Tuning a minibinder against a bacterial DinB family protein

The starting design is a helical minibinder of 90 residues, resting on a largely nonpolar patch of a bacterial DinB family protein.

Target: MPAFLHEPAVRDALKQRVARLRPDATHRWGQMTVDQMLWHVNSGLESSLGRFAVKEQRLPLPNAVVKFLVFNLPWRRGKTPTAPEFVARDRYDFERERERLLGLIDEVTAKPVDSPWPASSFMGPMSGRDWMRMHARHLDHHLAQFGE

Starting binder: GLSPEELAGLDENTRVFAEMVESYLQEVIEEEEASEEEPEIEDDPAVEFARLVAASPPPSRAFLLSKTIEYAKRSRRLRRALREVFGIDV

Binder helix 1 runs along the patch, with Asn13, Val16 and Phe17 against target Pro81, and Met20 and Tyr24 against target Leu69 and Leu73. Helix 2 gathers around target Phe68, while helix 3 covers the target stretch from Pro60 to Val65. All structures and binding changes here come from computation, with nothing measured. Each candidate is built on the current lead, initially this design.

1. Set against the current lead, F17R+P45E+E48D is predicted to bind far worse. Binder Arg17 hydrogen-bonds to target Asn63 and the Leu61 backbone, but gives up the phenylalanine's packing on Leu59, Pro81 and Phe122. Both helix 2 substitutions pull away from target Phe68. The new polar bonds probably cannot repay the lost nonpolar contact.

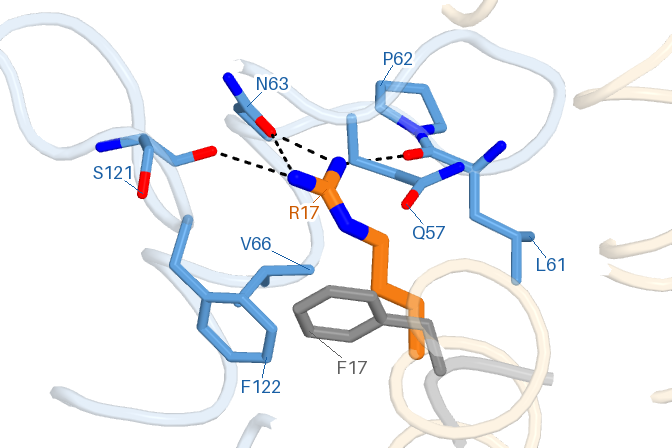
F17R near target Leu61, Asn63 and Val66, with the old binder overlaid on the new pose; close-ups show old side chains in gray, new ones in orange and target residues in blue. Here and below, any dashes link polar atoms that lie close in one sampled model; the text counts only contacts that most of the models share.

2. Incorporating V21D+P45V+L52T is expected to reduce affinity sharply. The model finds no reliable placement, so only the old contacts offer clues. Binder Val21 grazes target Leu61 and Leu69, an awkward setting for a charge, and threonine may be too short and polar to replace Leu52 against target Ala64 and Phe68.

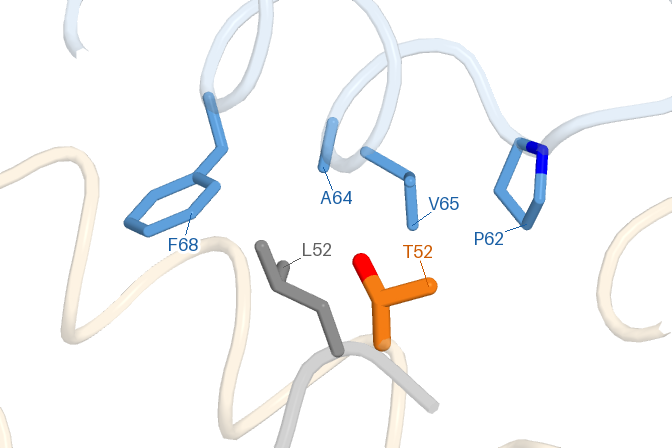
L52T with target Ala64, Val65 and Phe68.

3. Model output for L10A+P45D+L64R: severely impaired binding. Binder Arg64 keeps target Leu61 but loses Val65, and binder Ser56 and Ser60 come off target Pro62. Asp45 still meets target Phe68, while position 10 has no lasting contact either way. A charge beside those nonpolar target residues is a plausible liability.

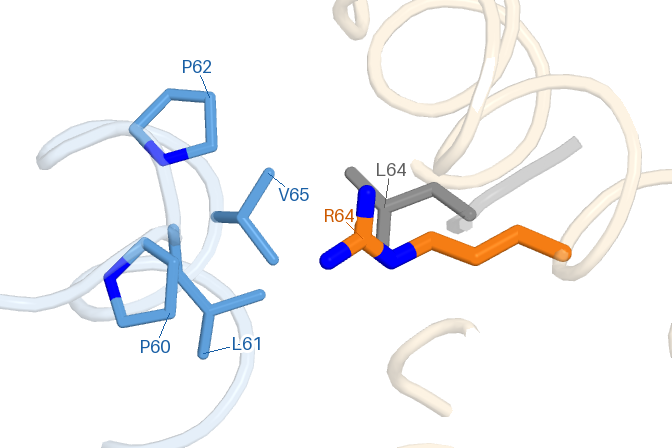
L64R with target Leu61, Pro62 and Val65.

4. Flag on T14S+V16I+F17L: a predicted affinity gain. The longer binder Ile16 extends from target Pro81 to Lys79 and Thr80. Leu17 keeps target Leu59, Val66 and Pro81 while releasing Phe122, and Ser14 stays on target Pro60. Aliphatic side chains seem to fit well here, though the credit cannot be divided. All three substitutions carry forward.

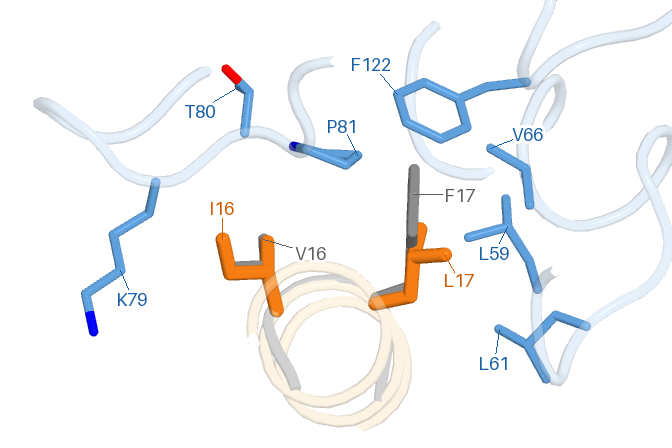
F17L and V16I with target Leu59, Val66, Lys79, Thr80 and Pro81.

5. The I16L+M20F+E48W candidate falls far below the current lead in predicted binding. No trustworthy pose emerges. In the lead, binder Met20 lies against target Leu69, Val70 and Leu73, where a rigid ring may fit less easily than a flexible chain. Tryptophan also adds considerable bulk near target Phe68.

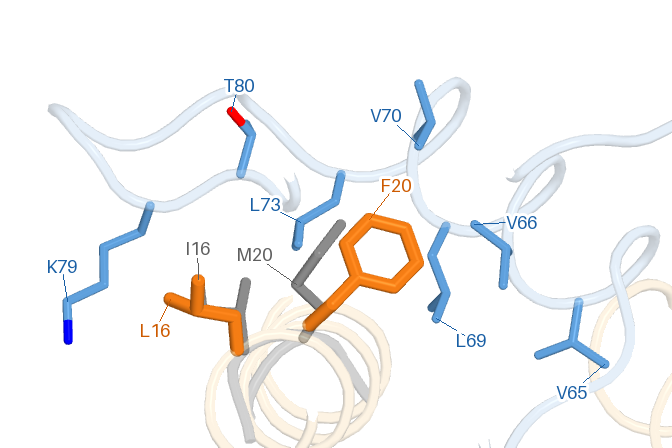
M20F and I16L near target Leu69, Val70, Leu73 and Lys79, with the candidate overlaid on the earlier pose.

6. Incorporating N13Y+Y24F+P59L should leave predicted affinity about the same. Binder Tyr13 adds packing on target Leu59 and Phe122 and keeps the hydrogen bond to the Thr82 backbone. Phe24 retains the contacts of Tyr24, suggesting the hydroxyl is dispensable, and binder Leu59 stays clear of the target. Small losses at binder positions 14, 16 and 17 may offset the gains. The lead is unchanged.

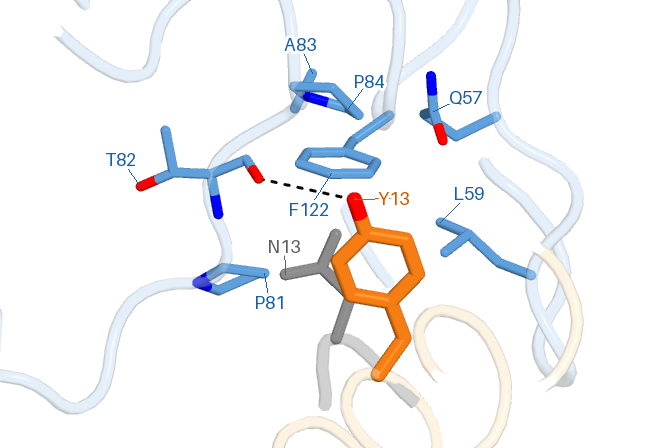
N13Y with target Leu59, Pro81, Thr82 and Phe122.

7. Model output for M20Q+P45M+S56V: much weaker binding. Binder Gln20 keeps target Leu73 but loses Leu69 and Val70. Met45 and Val56 preserve their predecessors' contacts, although binder Glu48 leaves target Phe68. Glutamine is about as long as methionine, so its polar amide may be what suits this greasy spot poorly.

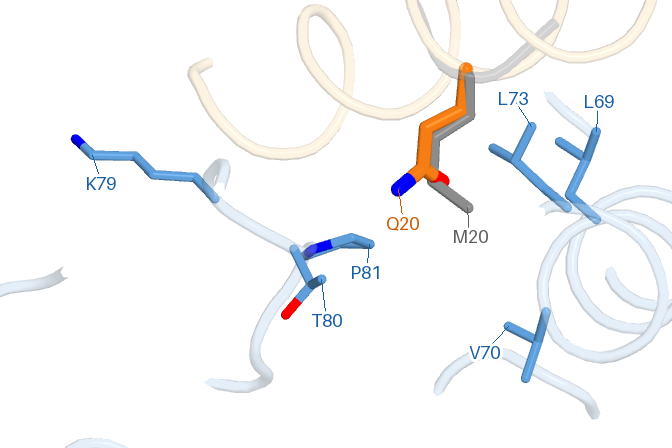
M20Q with target Leu69, Val70 and Leu73.

8. Flag on S23T+Y24A+L52V: a large predicted affinity loss. Without a ring, binder Ala24 reaches only target Leu73, abandoning Phe68, Leu69 and Asn72. Val52 also loses target Phe68, picking up Val65, and Thr23 moves from target Leu73 to Arg76. Uncovering Phe68 from two sides is a likely cause.

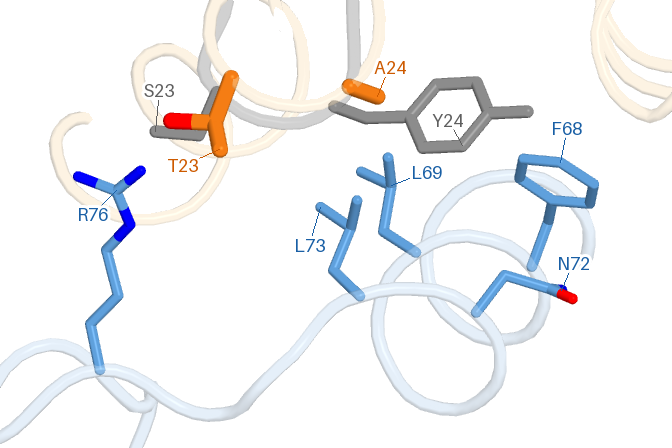
Y24A and S23T with target Phe68, Leu69, Leu73 and Arg76.

9. Compared with the current lead, I16M+M20Y+Y24V is computed to be a far poorer binder. The docking is too uncertain to read contacts from. The candidate again puts a ring at binder position 20 and removes one at 24, so crowding near target Val70 and lost cover on target Phe68 are both possible.

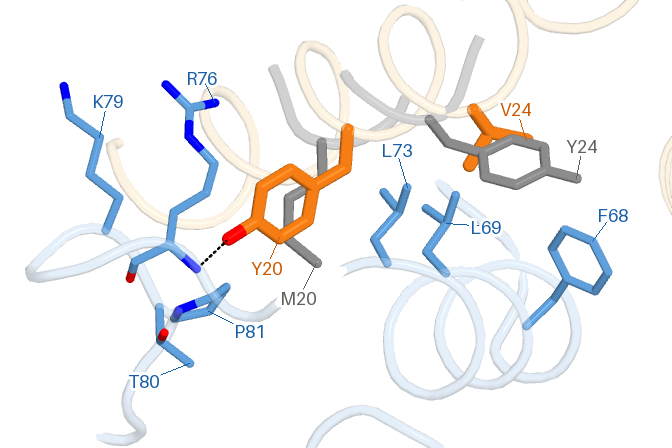
M20Y and Y24V with target Phe68, Leu69 and Leu73.

10. Introducing N13D+F49N+L64Y is predicted to cut affinity heavily. Here too the model cannot settle on a pose. Asparagine removes the binder ring that meets target Phe68, aspartate brings charge beside target Pro81, and tyrosine enlarges the side chain facing target Leu61 and Val65. Any of these could contribute.

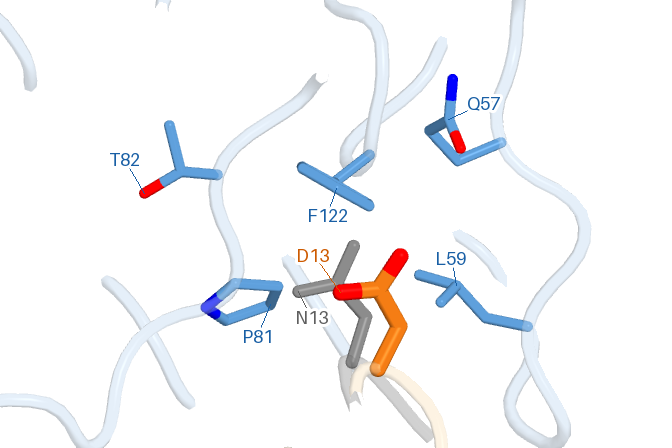
N13D with target Leu59, Pro81 and Thr82.

11. Model output for L17A+E22K+S60A: essentially unaltered binding. Binder Ala17 exchanges target Leu59, Val66 and Pro81 for Pro60 and Leu61, while binder Asn13 and Ile16 move onto Leu59, perhaps compensating. Ala60 loses the hydrogen bond to the target Pro60 backbone, which therefore looks optional, and Lys22 makes no consistent contact. None of these is kept.

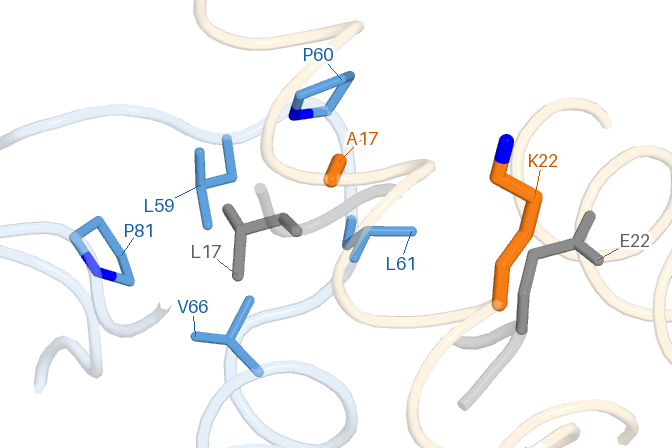
L17A and E22K with target Leu59, Pro60, Leu61 and Val66.

12. Flag on G9D+N13Y+Y24F: higher predicted affinity. Binder Asp9 forms a salt bridge with target Arg89 and touches Pro84 and Val87, where glycine had no stable contact. Tyr13 spreads across target Leu59, Pro60 and Pro81 through Ala83, while Phe24 keeps Phe68 and Leu73. Candidate 6 had the same aromatic substitutions without a gain, which points toward Asp9, although that candidate also carried P59L. This becomes the current lead.

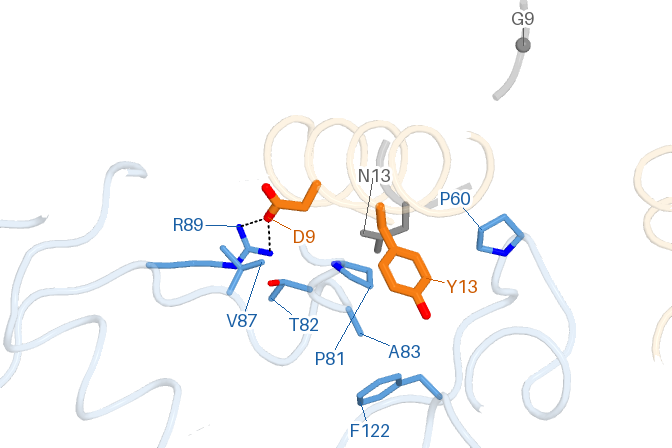
N13Y and G9D with target Pro81, Thr82, Ala83, Val87 and Arg89.

13. Set against the current lead, E27R+E48R+E70R is predicted to bind better. Binder Glu27 only brushed the target, whereas the longer Arg27 hydrogen-bonds to the target Asn72 backbone and lies against Leu73. Arg48 merely skims the surface and binder Arg70 stays off it. Arg27 is the most visible explanation, but the overall charge shift may matter too. All three are kept, despite binder Arg15 now sitting near the like-charged target Lys79.

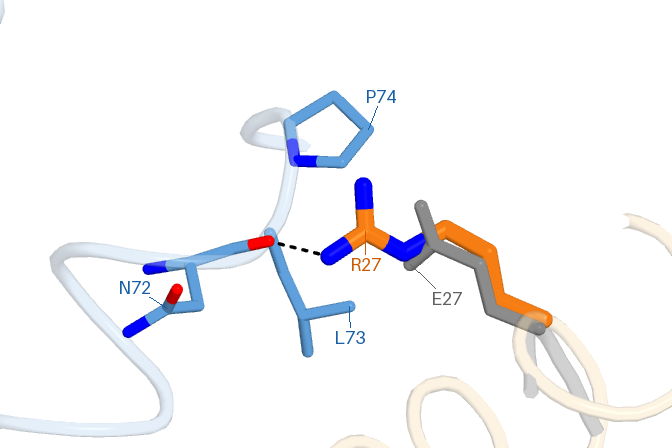
E27R with target Asn72, Leu73 and Pro74.

14. Incorporating L17K+S23D+R27Y is expected to weaken affinity greatly. Binder Lys17 hydrogen-bonds to the target Phe122 backbone but leaves Pro81, placing a charge among nonpolar residues much as Arg17 did. Tyr27 rests on target Leu73 and Pro74 without the Asn72 bond, and Asp23 also meets Leu73. Binder Asp9 loses its bridge to target Arg89, which probably compounds the damage.

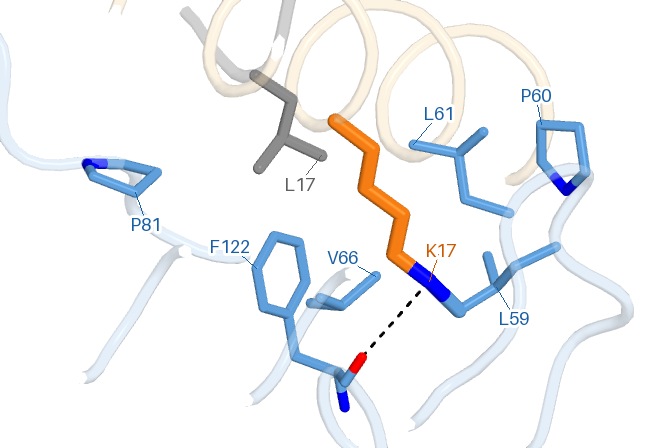
L17K with target Leu59, Leu61, Val66 and Phe122.

15. Model output for Y13L+S14T+I16A: impaired binding. Binder Leu13 keeps target Leu59 and Pro81 but no longer spans Pro60, Thr82 and Ala83. Ala16 loses target Lys79 and Thr80, while Thr14 touches Pro60 as serine did. The smaller side chains apparently cover too little of the target loop around Pro81.

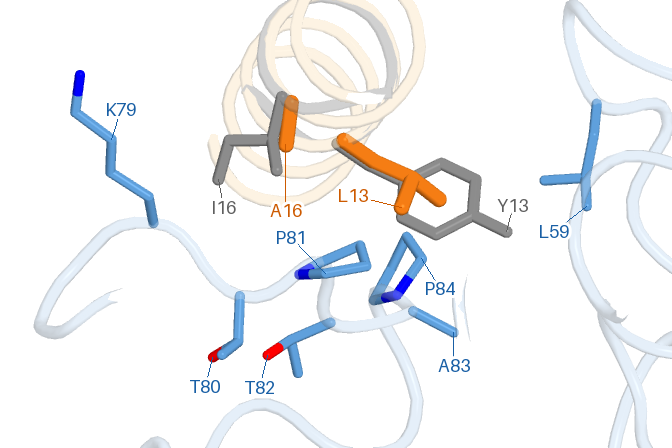
Y13L and I16A with target Leu59 and Lys79 through Ala83.

16. Flag on E5A+I16L+L17A: a steep drop in predicted affinity. Binder Leu16 swaps target Lys79 and Thr80 for Leu59, and Ala17 loses Val66 and Pro81. Ala5 gives up a faint contact with target Arg89, and binder Asp9 detaches from Pro84, Val87 and Arg89. Since candidate 11 tolerated L17A, the cost may lie in the other substitutions, or in disturbing an Asp9 anchor that the earlier lead lacked.

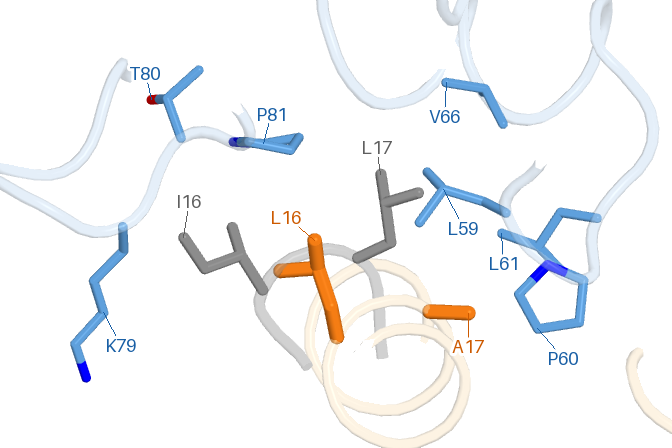
L17A and I16L with target Leu59, Leu61, Val66, Lys79 and Pro81.

17. Against the current lead, L10Q+E19D+L64F is modelled as binding far less well. Binder Gln10 leaves target Pro84, and neighboring Asp9 again loses its contacts. Asp19 pairs with target Arg76 where Glu19 paired with Lys79. Phe64 loses target Val65, as Arg64 did, suggesting that leucine's shape matters as well as its hydrophobicity.

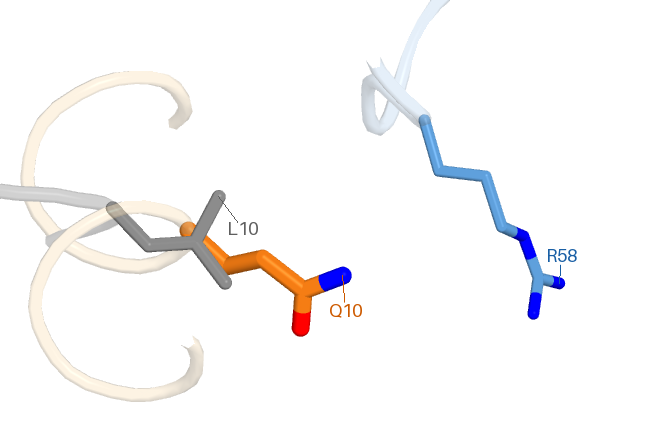
L10Q near target Arg58, with the old binder overlaid on the new pose.

The best design overall is candidate 13, which combines G9D+N13Y+T14S+V16I+F17L+Y24F+E27R+E48R+E70R. It has a confidently modelled interface and is predicted to bind far better than the start.

Final binder: GLSPEELADLDEYSRILAEMVESFLQRVIEEEEASEEEPEIEDDPAVRFARLVAASPPPSRAFLLSKTIRYAKRSRRLRRALREVFGIDV

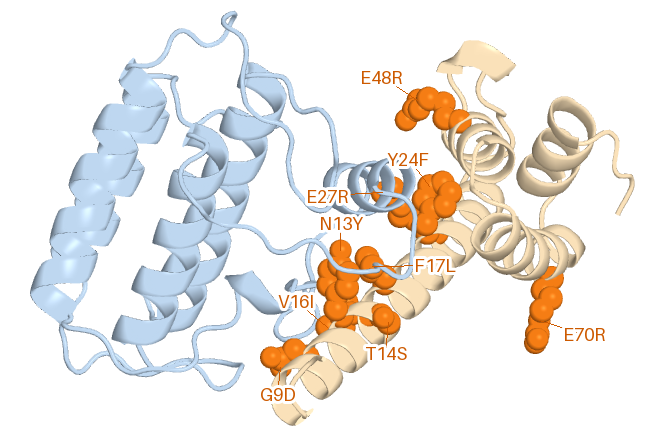
The final complex, with the target in pale blue, the binder in pale orange and the side chains that differ from the start as orange spheres.

So what does this target want? The predictions favor a nonpolar core with polar anchors at its edges, though substitutions always came in groups and individual preferences remain inferences. On binder helix 1, that means a broad Tyr13 and a branched Ile16 over the target's Pro81 loop, an uncharged residue such as Leu17, flexible Met20 against target Leu69, Val70 and Leu73, and an aromatic ring at 24. That ring shares target Phe68 with binder Phe49 and Leu52, while binder Leu64 covers target Leu61 and Val65.

At the edges, the modelled interface favors binder Asp9 pairing with target Arg89, Leu10 on target Pro84, Glu19 pairing with target Lys79, and Arg27 reaching the target Asn72 backbone. The substitutions to avoid, judging by the predictions, are positive charge at binder position 17, rings or an amide at 20, smaller side chains at 24, 49 or 52, bulkier ones at 64, and anything that pulls Asp9 away from target Arg89.